# Shaping a nanobody against a Clostridiaceae DUF4375 protein

The target, a DUF4375 domain-containing protein from Clostridiaceae: MEKETCNIICIEKDQERNAIIELTENEDTVTIKFSVGELVLTKEGDNYFETLIKLREELEKMDIKLLCKGCCKNVYPSGMLLNMGAGRNAYTLIYGEQAKRNSLVDIFDTCLLDEYATIQEQSEYFENWILSLRR

The starting nanobody: QVQLQESGGGLVQAGGSLRLSCAASGSDYDFLDMGWYRQAPGKQREFVAISMYNSNKAAGSVKGRFTISRDNAKNTVYLQMNSLEPEDTAVYYCNVANLIGDYWGQGTQVTVSA

Folding the sequences together gives this model.
């Protein structure tokens, strides 16, 4: 249905490489096709953020860091963004501060290596953010 | 405890209009996204409209007829429903979210008679 291509830098063995990300959106599903050199990985799911997590599980096993906002430690979507927005956008979080509606980012926008986090590190950042507001 | 106060439903003739309201309160975490779902008898709950920052989205079946808006100071979302058709008859549910929870209203009946 809808199809889009993004060029995103990934880090493999301490080298920058250009990955091609193909995004396809049908009414109920999304597909992410990741390509770098001869490596091709395709994942399908209900929304982009959770489908990106499926891709990240494979990439982390290969020690490949995809430098997009969806892989940043402080980027996290609400449940409504996952269900209604196809998981394409997510909020940027700062410890001690409420999440702001105007802090939305596209999860496939480029991020810096310093911002990158594993799935586990991203989850831990979010839980700490929750705790930073409990007072 | 999060509370959602819904209002604005009722019985209306085809071609008429209604405006639904939903006010959210009771969370230490600011509400970010607000929207509406509906469920007709015997059908699955379906998306109607969502209000996000700098972007609103509505289901294709209601696009052009229904308009979503919000008042951030009151944490209130509105659904203006125009040109109502009998097929719009359903219970309409307010749906609001912050980053720690996704909250649903009790539902408001909208009935559109021929």
């Amino acid at each position: 249905m809808e199809k889009e291509t993004c060029n995103i830098i990934c880090i493999e063995k301490d080298q920058e490489r250009n990955a091609i990300i193909e995004l396809t959106e049908n009414e109920d599903t999304v597909t992410i096709k990741f390509s770098v050199g001869e490596l091709v990985l395709t994942k399908e799911g209900d929304n982009y953020f959770e489908t990106l997590i499926k891709l990240r599980e494979e990439l982390e096993k290969m020690d490949i860091k995809l430098l997009c906002k969806g892989c940043c430690k402080n980027v996290y979507p609400s449940g409504m963004l996952l269900n209604m927005g196809a998981g394409r956008n997510a909020y940027t979080l700062i410890y001690g501060e409420q999440a702001k509606r105007n802090s939305l980012v596209d999860i496939f926008d480029t991020c810096l290596l310093d911002e990158y986090a594993t799935i586990q590190e991203q989850s831990e950042y979010f839980e700490n953010w929750i705790l930073s507001l409990r007072r | 405890q999060v509370q959602l106060q819904e209002s604005g439903g009722g019985l209306v003739q085809a071609g008429g209009s209604l405006r639904l309201s939903c006010a959210a309160s009771g969370s230490d975490y600011d509400f970010l996204d607000m929207g509406w779902y509906r469920q007709a008898p015997g059908k699955q709950r379906e998306f109607v409209a969502i209000s996000m920052y700098n972007s609103n989205k509505a289901a294709g079946s209601v696009k052009g007829r229904f308009t979503i808006s919000r008042d951030n100071a009151k944490n209130t979302v509105y659904l203006q429903m125009n040109s109502l058709e009998p097929e719009d008859t359903a219970v309409y549910y307010c749906n609001v979210a912050n980053l720690i929870g996704d909250y649903w209203g009790q539902g408001t009946q909208v009935t559109v008679s021929a």

The target site includes a helical patch carrying Met80 and Met84, another spanning Phe126 to Leu133, the strand residue Tyr91, and a loop from Gln98 to Asn102. Numbering is sequential along each chain, not an antibody scheme, and all substitutions are in the binder.

A prediction model judges each change in binding, so structures and outcomes alike are computed, not measured.

## 1. Tyr29Ile

Tyr29 in CDR1 rests against target Trp129, Ile130 and Leu133 and hydrogen-bonds to the Ile130 backbone. How does Tyr29Ile fare?

It scores below the start and is dropped. The model cannot place it confidently, perhaps because isoleucine lacks tyrosine's reach and hydroxyl.

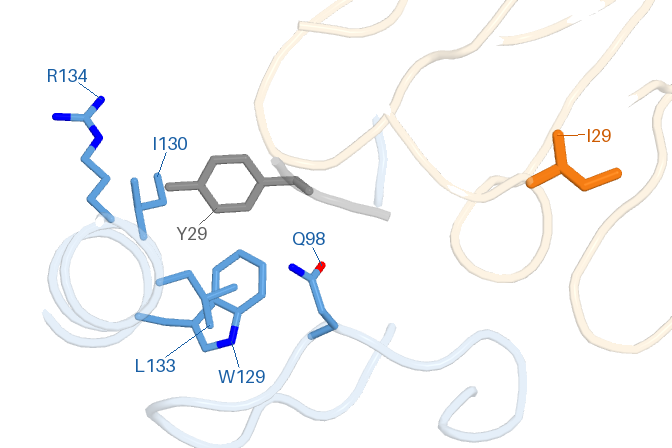
Tyr29Ile overlaid on the earlier pose, with the old side chain gray, the new orange, and target residues including Trp129, Ile130 and Leu133 blue. The close-ups each come from a single predicted structure, whose polar contacts are dashed; the description keeps to bonds found in a majority of the models.

## 2. Met52Leu

Met52 in CDR2 touches target Leu81, and its backbone hydrogen-bonds to target Arg101. What does Met52Leu do?

Predicted binding improves, making this the best design so far. Leu52 keeps the hydrogen bond but leaves Leu81, and binder Leu99 loses target Tyr91, so the contacts do not explain the gain.

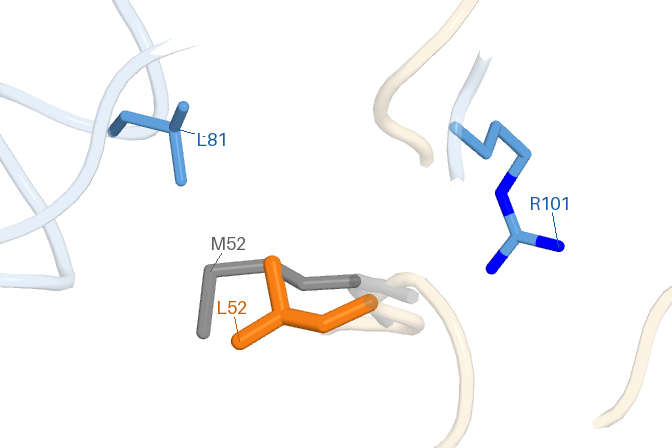
Met52Leu beside target Leu81 and Arg101.

## 3. Leu32Ile

Leu32 in CDR1 nestles against target Tyr91, Ala99, Lys100 and Arg101, with a backbone hydrogen bond to the last. Where does Leu32Ile rank?

It ranks far lower and is discarded. No reliable pose emerges, leaving it unclear why moving a side-chain branch costs so much in this design.

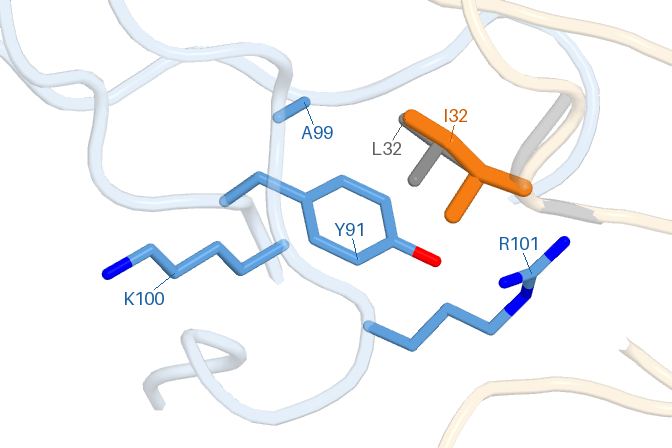
Leu32Ile with target Tyr91, Ala99, Lys100 and Arg101.

## 4. Tyr29Phe, Leu99Thr, Ile100Met

Binder Tyr29 and Ile100 both meet target Ile130, while CDR3's Leu99 occupies a pocket that includes target Tyr76, Leu93, Phe126 and Trp129. What follows from Tyr29Phe, Leu99Thr and Ile100Met together?

Predicted binding is greatly reduced, and none is kept. The pose is uncertain. Small, polar threonine may suit the greasy pocket poorly, but its effect is not isolated.

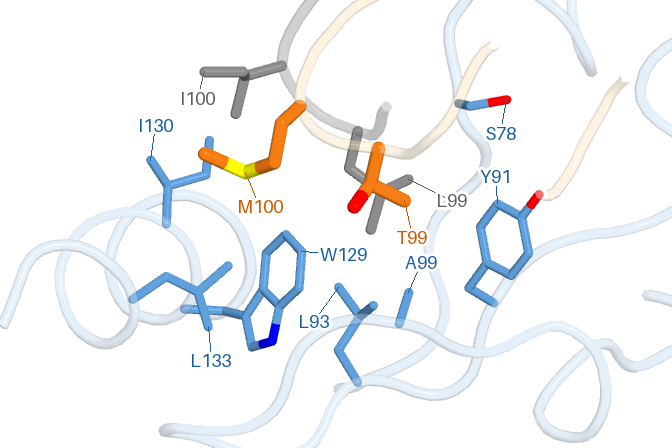
Leu99Thr and Ile100Met near target Tyr91, Leu93, Trp129 and Ile130.

## 5. Lys57Arg, Leu99Met

Lys57 in CDR2 only grazes target Met84, and binder Leu99 sits in the pocket just described. How do Lys57Arg and Leu99Met score?

The mutant scores above the best design so far and replaces it. Arg57 forms a salt bridge with target Glu25, hydrogen-bonds to the Met84 backbone and touches neighboring Gly85. Met99 trades target Ala99 for Tyr91, while binder Tyr29 exchanges target Trp129 and Ile130 for Gln98. Arginine's polar reach, methionine's flexible fit or both could be responsible.

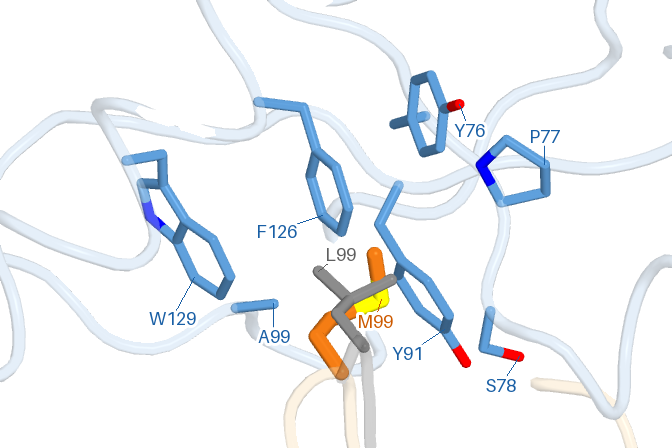
Leu99Met among target Tyr76, Pro77, Tyr91, Phe126 and Trp129.

## 6. Asp33Leu, Val96Leu

Asp33 in CDR1 hydrogen-bonds to target Ser78 and Tyr91 and touches Met80 and Leu81. Val96 in CDR3 just brushes Met80. What happens with Asp33Leu and Val96Leu?

By the model, this mutant is far less likely to bind, so it is set aside. It has no dependable pose. Leucine cannot make aspartate's side-chain hydrogen bonds, a plausible cause, although Val96Leu may contribute.

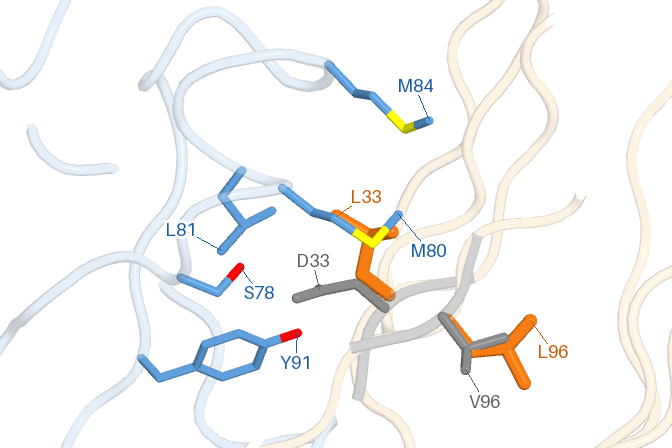
Asp33Leu and Val96Leu overlaid on the earlier pose, near target Ser78, Met80 and Tyr91.

## 7. Asp102Glu

Asp102 in CDR3 scarcely reaches target Met80. What is the effect of Asp102Glu?

The mutant ranks higher and is carried forward. Glu102 lies against Met80, suggesting that an extra methylene supplies useful reach without changing the charge.

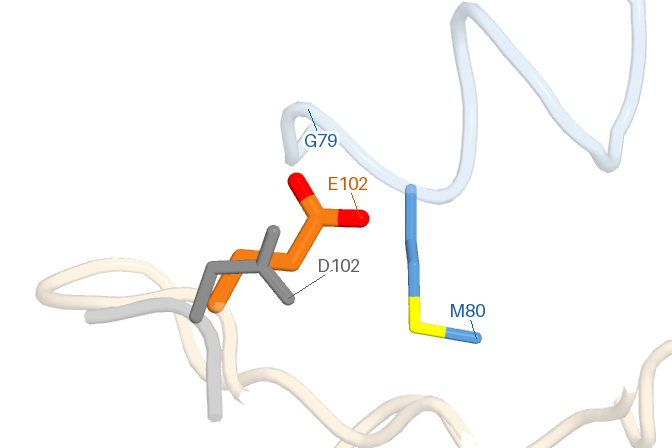
Asp102Glu beside target Gly79 and Met80.

## 8. Tyr29Asn, Tyr53Arg, Arg57Asp

Binder Tyr29 now touches target Gln98 and Leu133, and CDR2's Tyr53 lies along target Arg101, Asn102 and Leu104. Binder Arg57 pairs with target Glu25. How do Tyr29Asn, Tyr53Arg and Arg57Asp fare?

They score far below the best design so far, which stands. The model finds no convincing placement. Repulsion may contribute, since the earlier pose would put Asp57 near Glu25 and Arg53 near Arg101, but two aromatic rings also disappear.

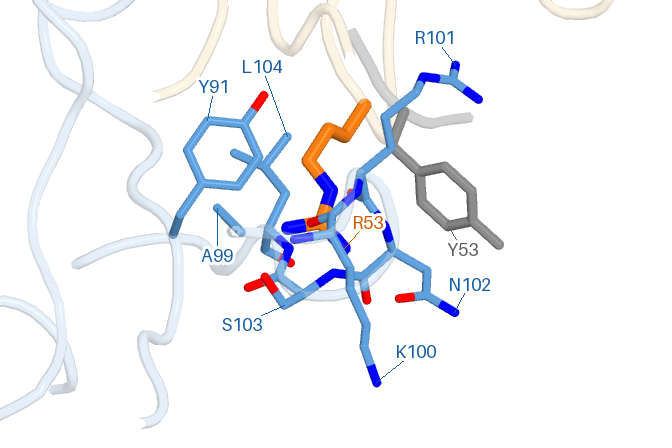
Tyr53Arg overlaid on the earlier pose, near target Arg101, Asn102 and Leu104.

## 9. Asp30Thr, Asn95Arg

Asp30 in CDR1 makes a backbone hydrogen bond to target Gln98, and CDR3's Asn95 touches target Met80. What do Asp30Thr and Asn95Arg bring?

Predicted binding is essentially unchanged, and neither is kept. Thr30 adds a hydrogen bond to Gln98 and touches target Arg101, while Arg95 adds target Met84. Losses elsewhere, including binder Met99's contact with target Tyr76, may offset these gains.

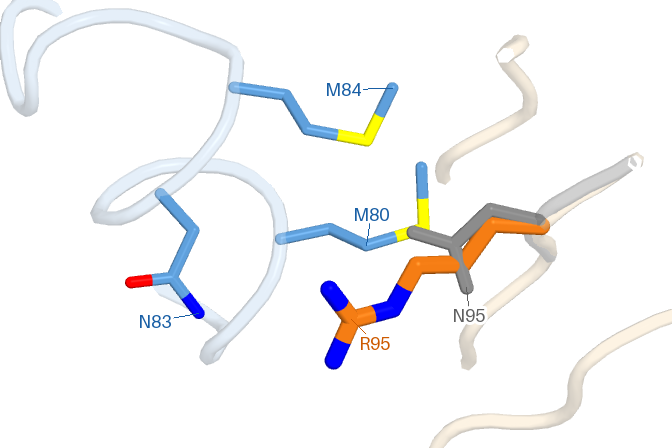
Asn95Arg with target Met80, Asn83 and Met84.

## 10. Leu32Ile, Ala97Gly, Ile100Leu

Binder Leu32 contacts target Tyr91 and Ala99 through Arg101. In CDR3, Ala97 rests on target Met80 and Ile100 skims target Leu133. Where do Leu32Ile, Ala97Gly and Ile100Leu rank together?

They rank higher, and all are kept. Ile32 holds the same partners, Gly97 hardly meets Met80, and Leu100 engages target Ile130 and Leu133, while binder Tyr29 leaves Leu133. Because Leu32Ile alone scores poorly in an earlier design, its effect appears to depend on context. Leu100's packing or glycine's flexibility might help.

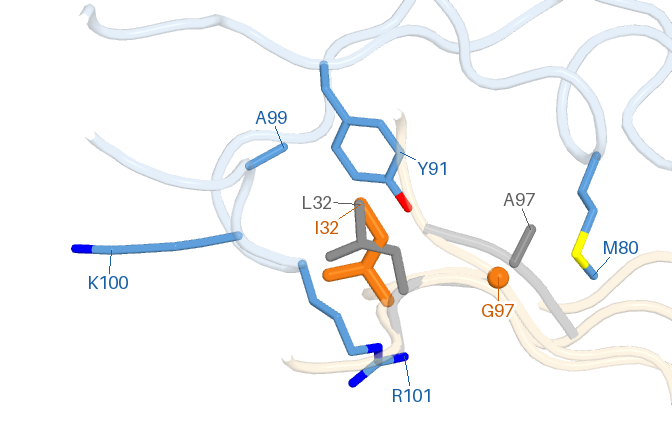
Leu32Ile and Ala97Gly near target Met80, Tyr91 and Arg101.

## 11. Asp30Asn

Binder Asp30 now has no consistent target contact. What does Asp30Asn do?

It scores about level and is not adopted. Asn30 hydrogen-bonds to the backbone of target Ala99, which may merely replace a bond to water.

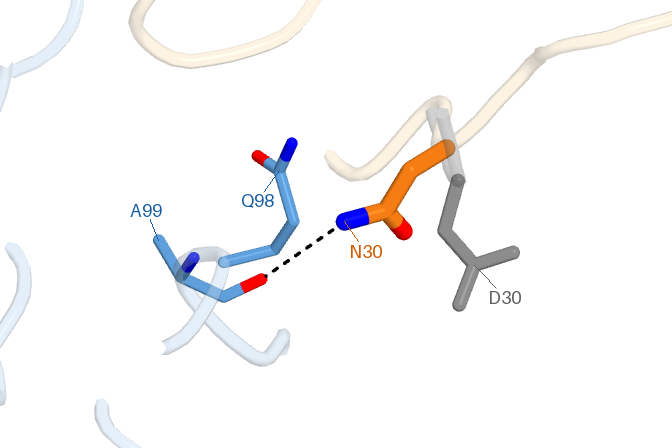
Asp30Asn beside target Gln98 and Ala99.

## 12. Asp30Asn, Phe31Leu, Ala58Tyr

Asp30 and Phe31 in CDR1 and Ala58 in CDR2 all lack a lasting target contact. How do Asp30Asn, Phe31Leu and Ala58Tyr fare?

The model rates this mutant more likely to bind, and it becomes the best design so far. Asn30 touches target Gln98, while Leu31 and Tyr58 find no regular partner. Since Asp30Asn alone is neutral, the gain probably needs at least one of the others, though the contacts do not show why.

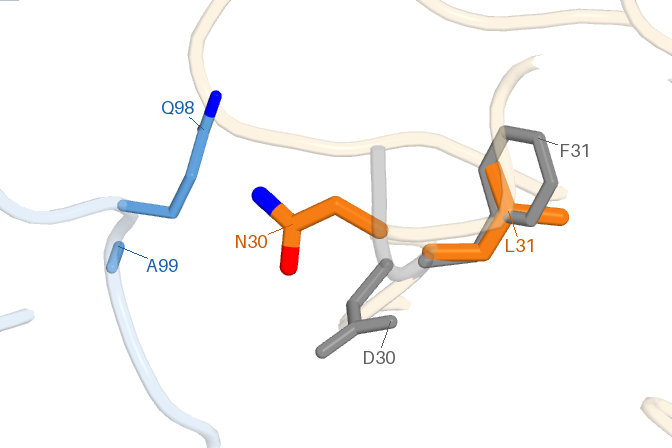
Asp30Asn and Phe31Leu with target Gln98 and Ala99.

## 13. Ile50Thr

Ile50 in CDR2 lies against target Met80 and Met84. What follows from Ile50Thr?

Predicted binding is sharply reduced, so Ile50 stays. Thr50 retains only Met84, and binder Leu52 and Arg70 lose their contacts with target Arg101. A smaller, polar side chain probably suits this oily patch poorly.

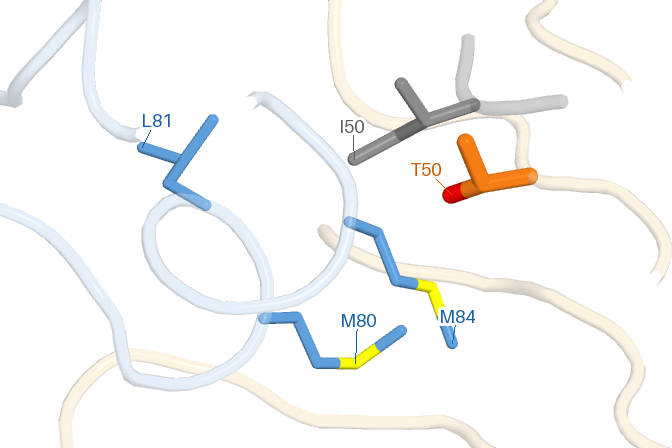
Ile50Thr beside target Met80, Leu81 and Met84.

## 14. Gly35Ser

Gly35 in CDR1 makes only glancing contact with target Met80 and Met84. How does Gly35Ser score?

It scores far below the best design so far and is dropped. With no trustworthy pose the cause is uncertain, but there may be no room for a side chain here.

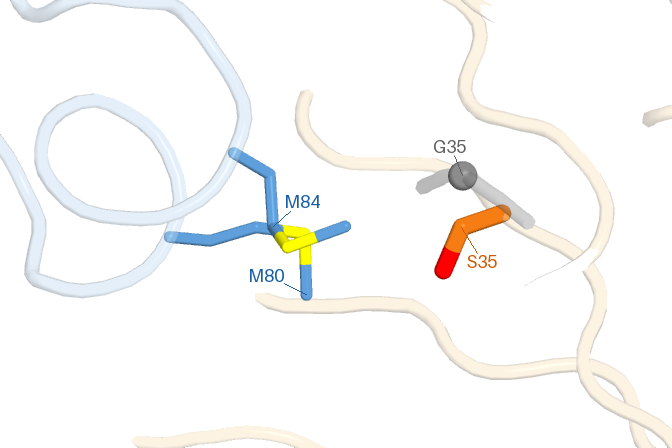
Gly35Ser near target Met80 and Met84.

## 15. Ile50Leu

Binder Ile50 still touches target Met80 and Met84. Where does Ile50Leu rank?

It ranks about the same, and Ile50 is retained. Like threonine, Leu50 keeps only Met84, so hydrophobic bulk seems to matter more here than the Met80 contact itself.

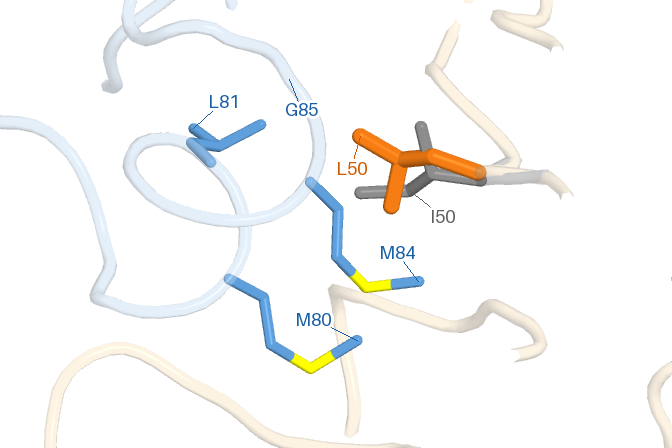
Ile50Leu with target Met80, Leu81, Met84 and Gly85.

## What the target wants

Mutant 12 is the overall best, ranking far above the start with a confidently predicted interface. It carries Asp30Asn, Phe31Leu, Leu32Ile, Met52Leu, Lys57Arg, Ala58Tyr, Ala97Gly, Leu99Met, Ile100Leu and Asp102Glu.

Its sequence: QVQLQESGGGLVQAGGSLRLSCAASGSDYNLIDMGWYRQAPGKQREFVAISLYNSNRYAGSVKGRFTISRDNAKNTVYLQMNSLEPEDTAVYYCNVGNMLGEYWGQGTQVTVSA

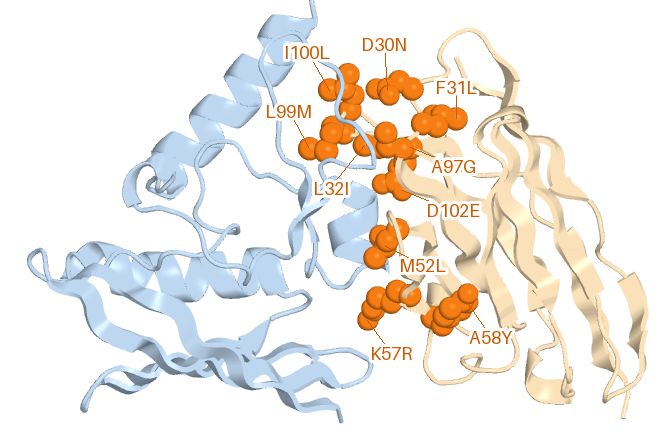
The final complex, with the target pale blue, the binder pale orange and side chains that differ from the start as orange spheres.

The predictions favor hydrophobic cover for two areas. Target Met80 and Met84 are enclosed by binder Tyr37, Phe47, Asn95, Glu102 and a nonpolar residue at 50, either isoleucine or leucine. The pocket around target Tyr91, Phe126 and Trp129 takes flexible binder Met99, with neighboring Leu100 on target Ile130.

The favored designs also have polar anchors: binder Asp33 bonds to target Ser78 and Tyr91, and binder Arg57 pairs with target Glu25. Binder Ile32, Tyr53 and the Leu52 backbone hold the loop around target Arg101.

The predictions disfavor threonine at binder position 50, serine at 35 and isoleucine at 29, and accept isoleucine at 32 only in some contexts. Combinations that remove Asp33, put threonine at 99 or bring like charges together at 53 and 57 also rank poorly, although the individual effects remain unresolved.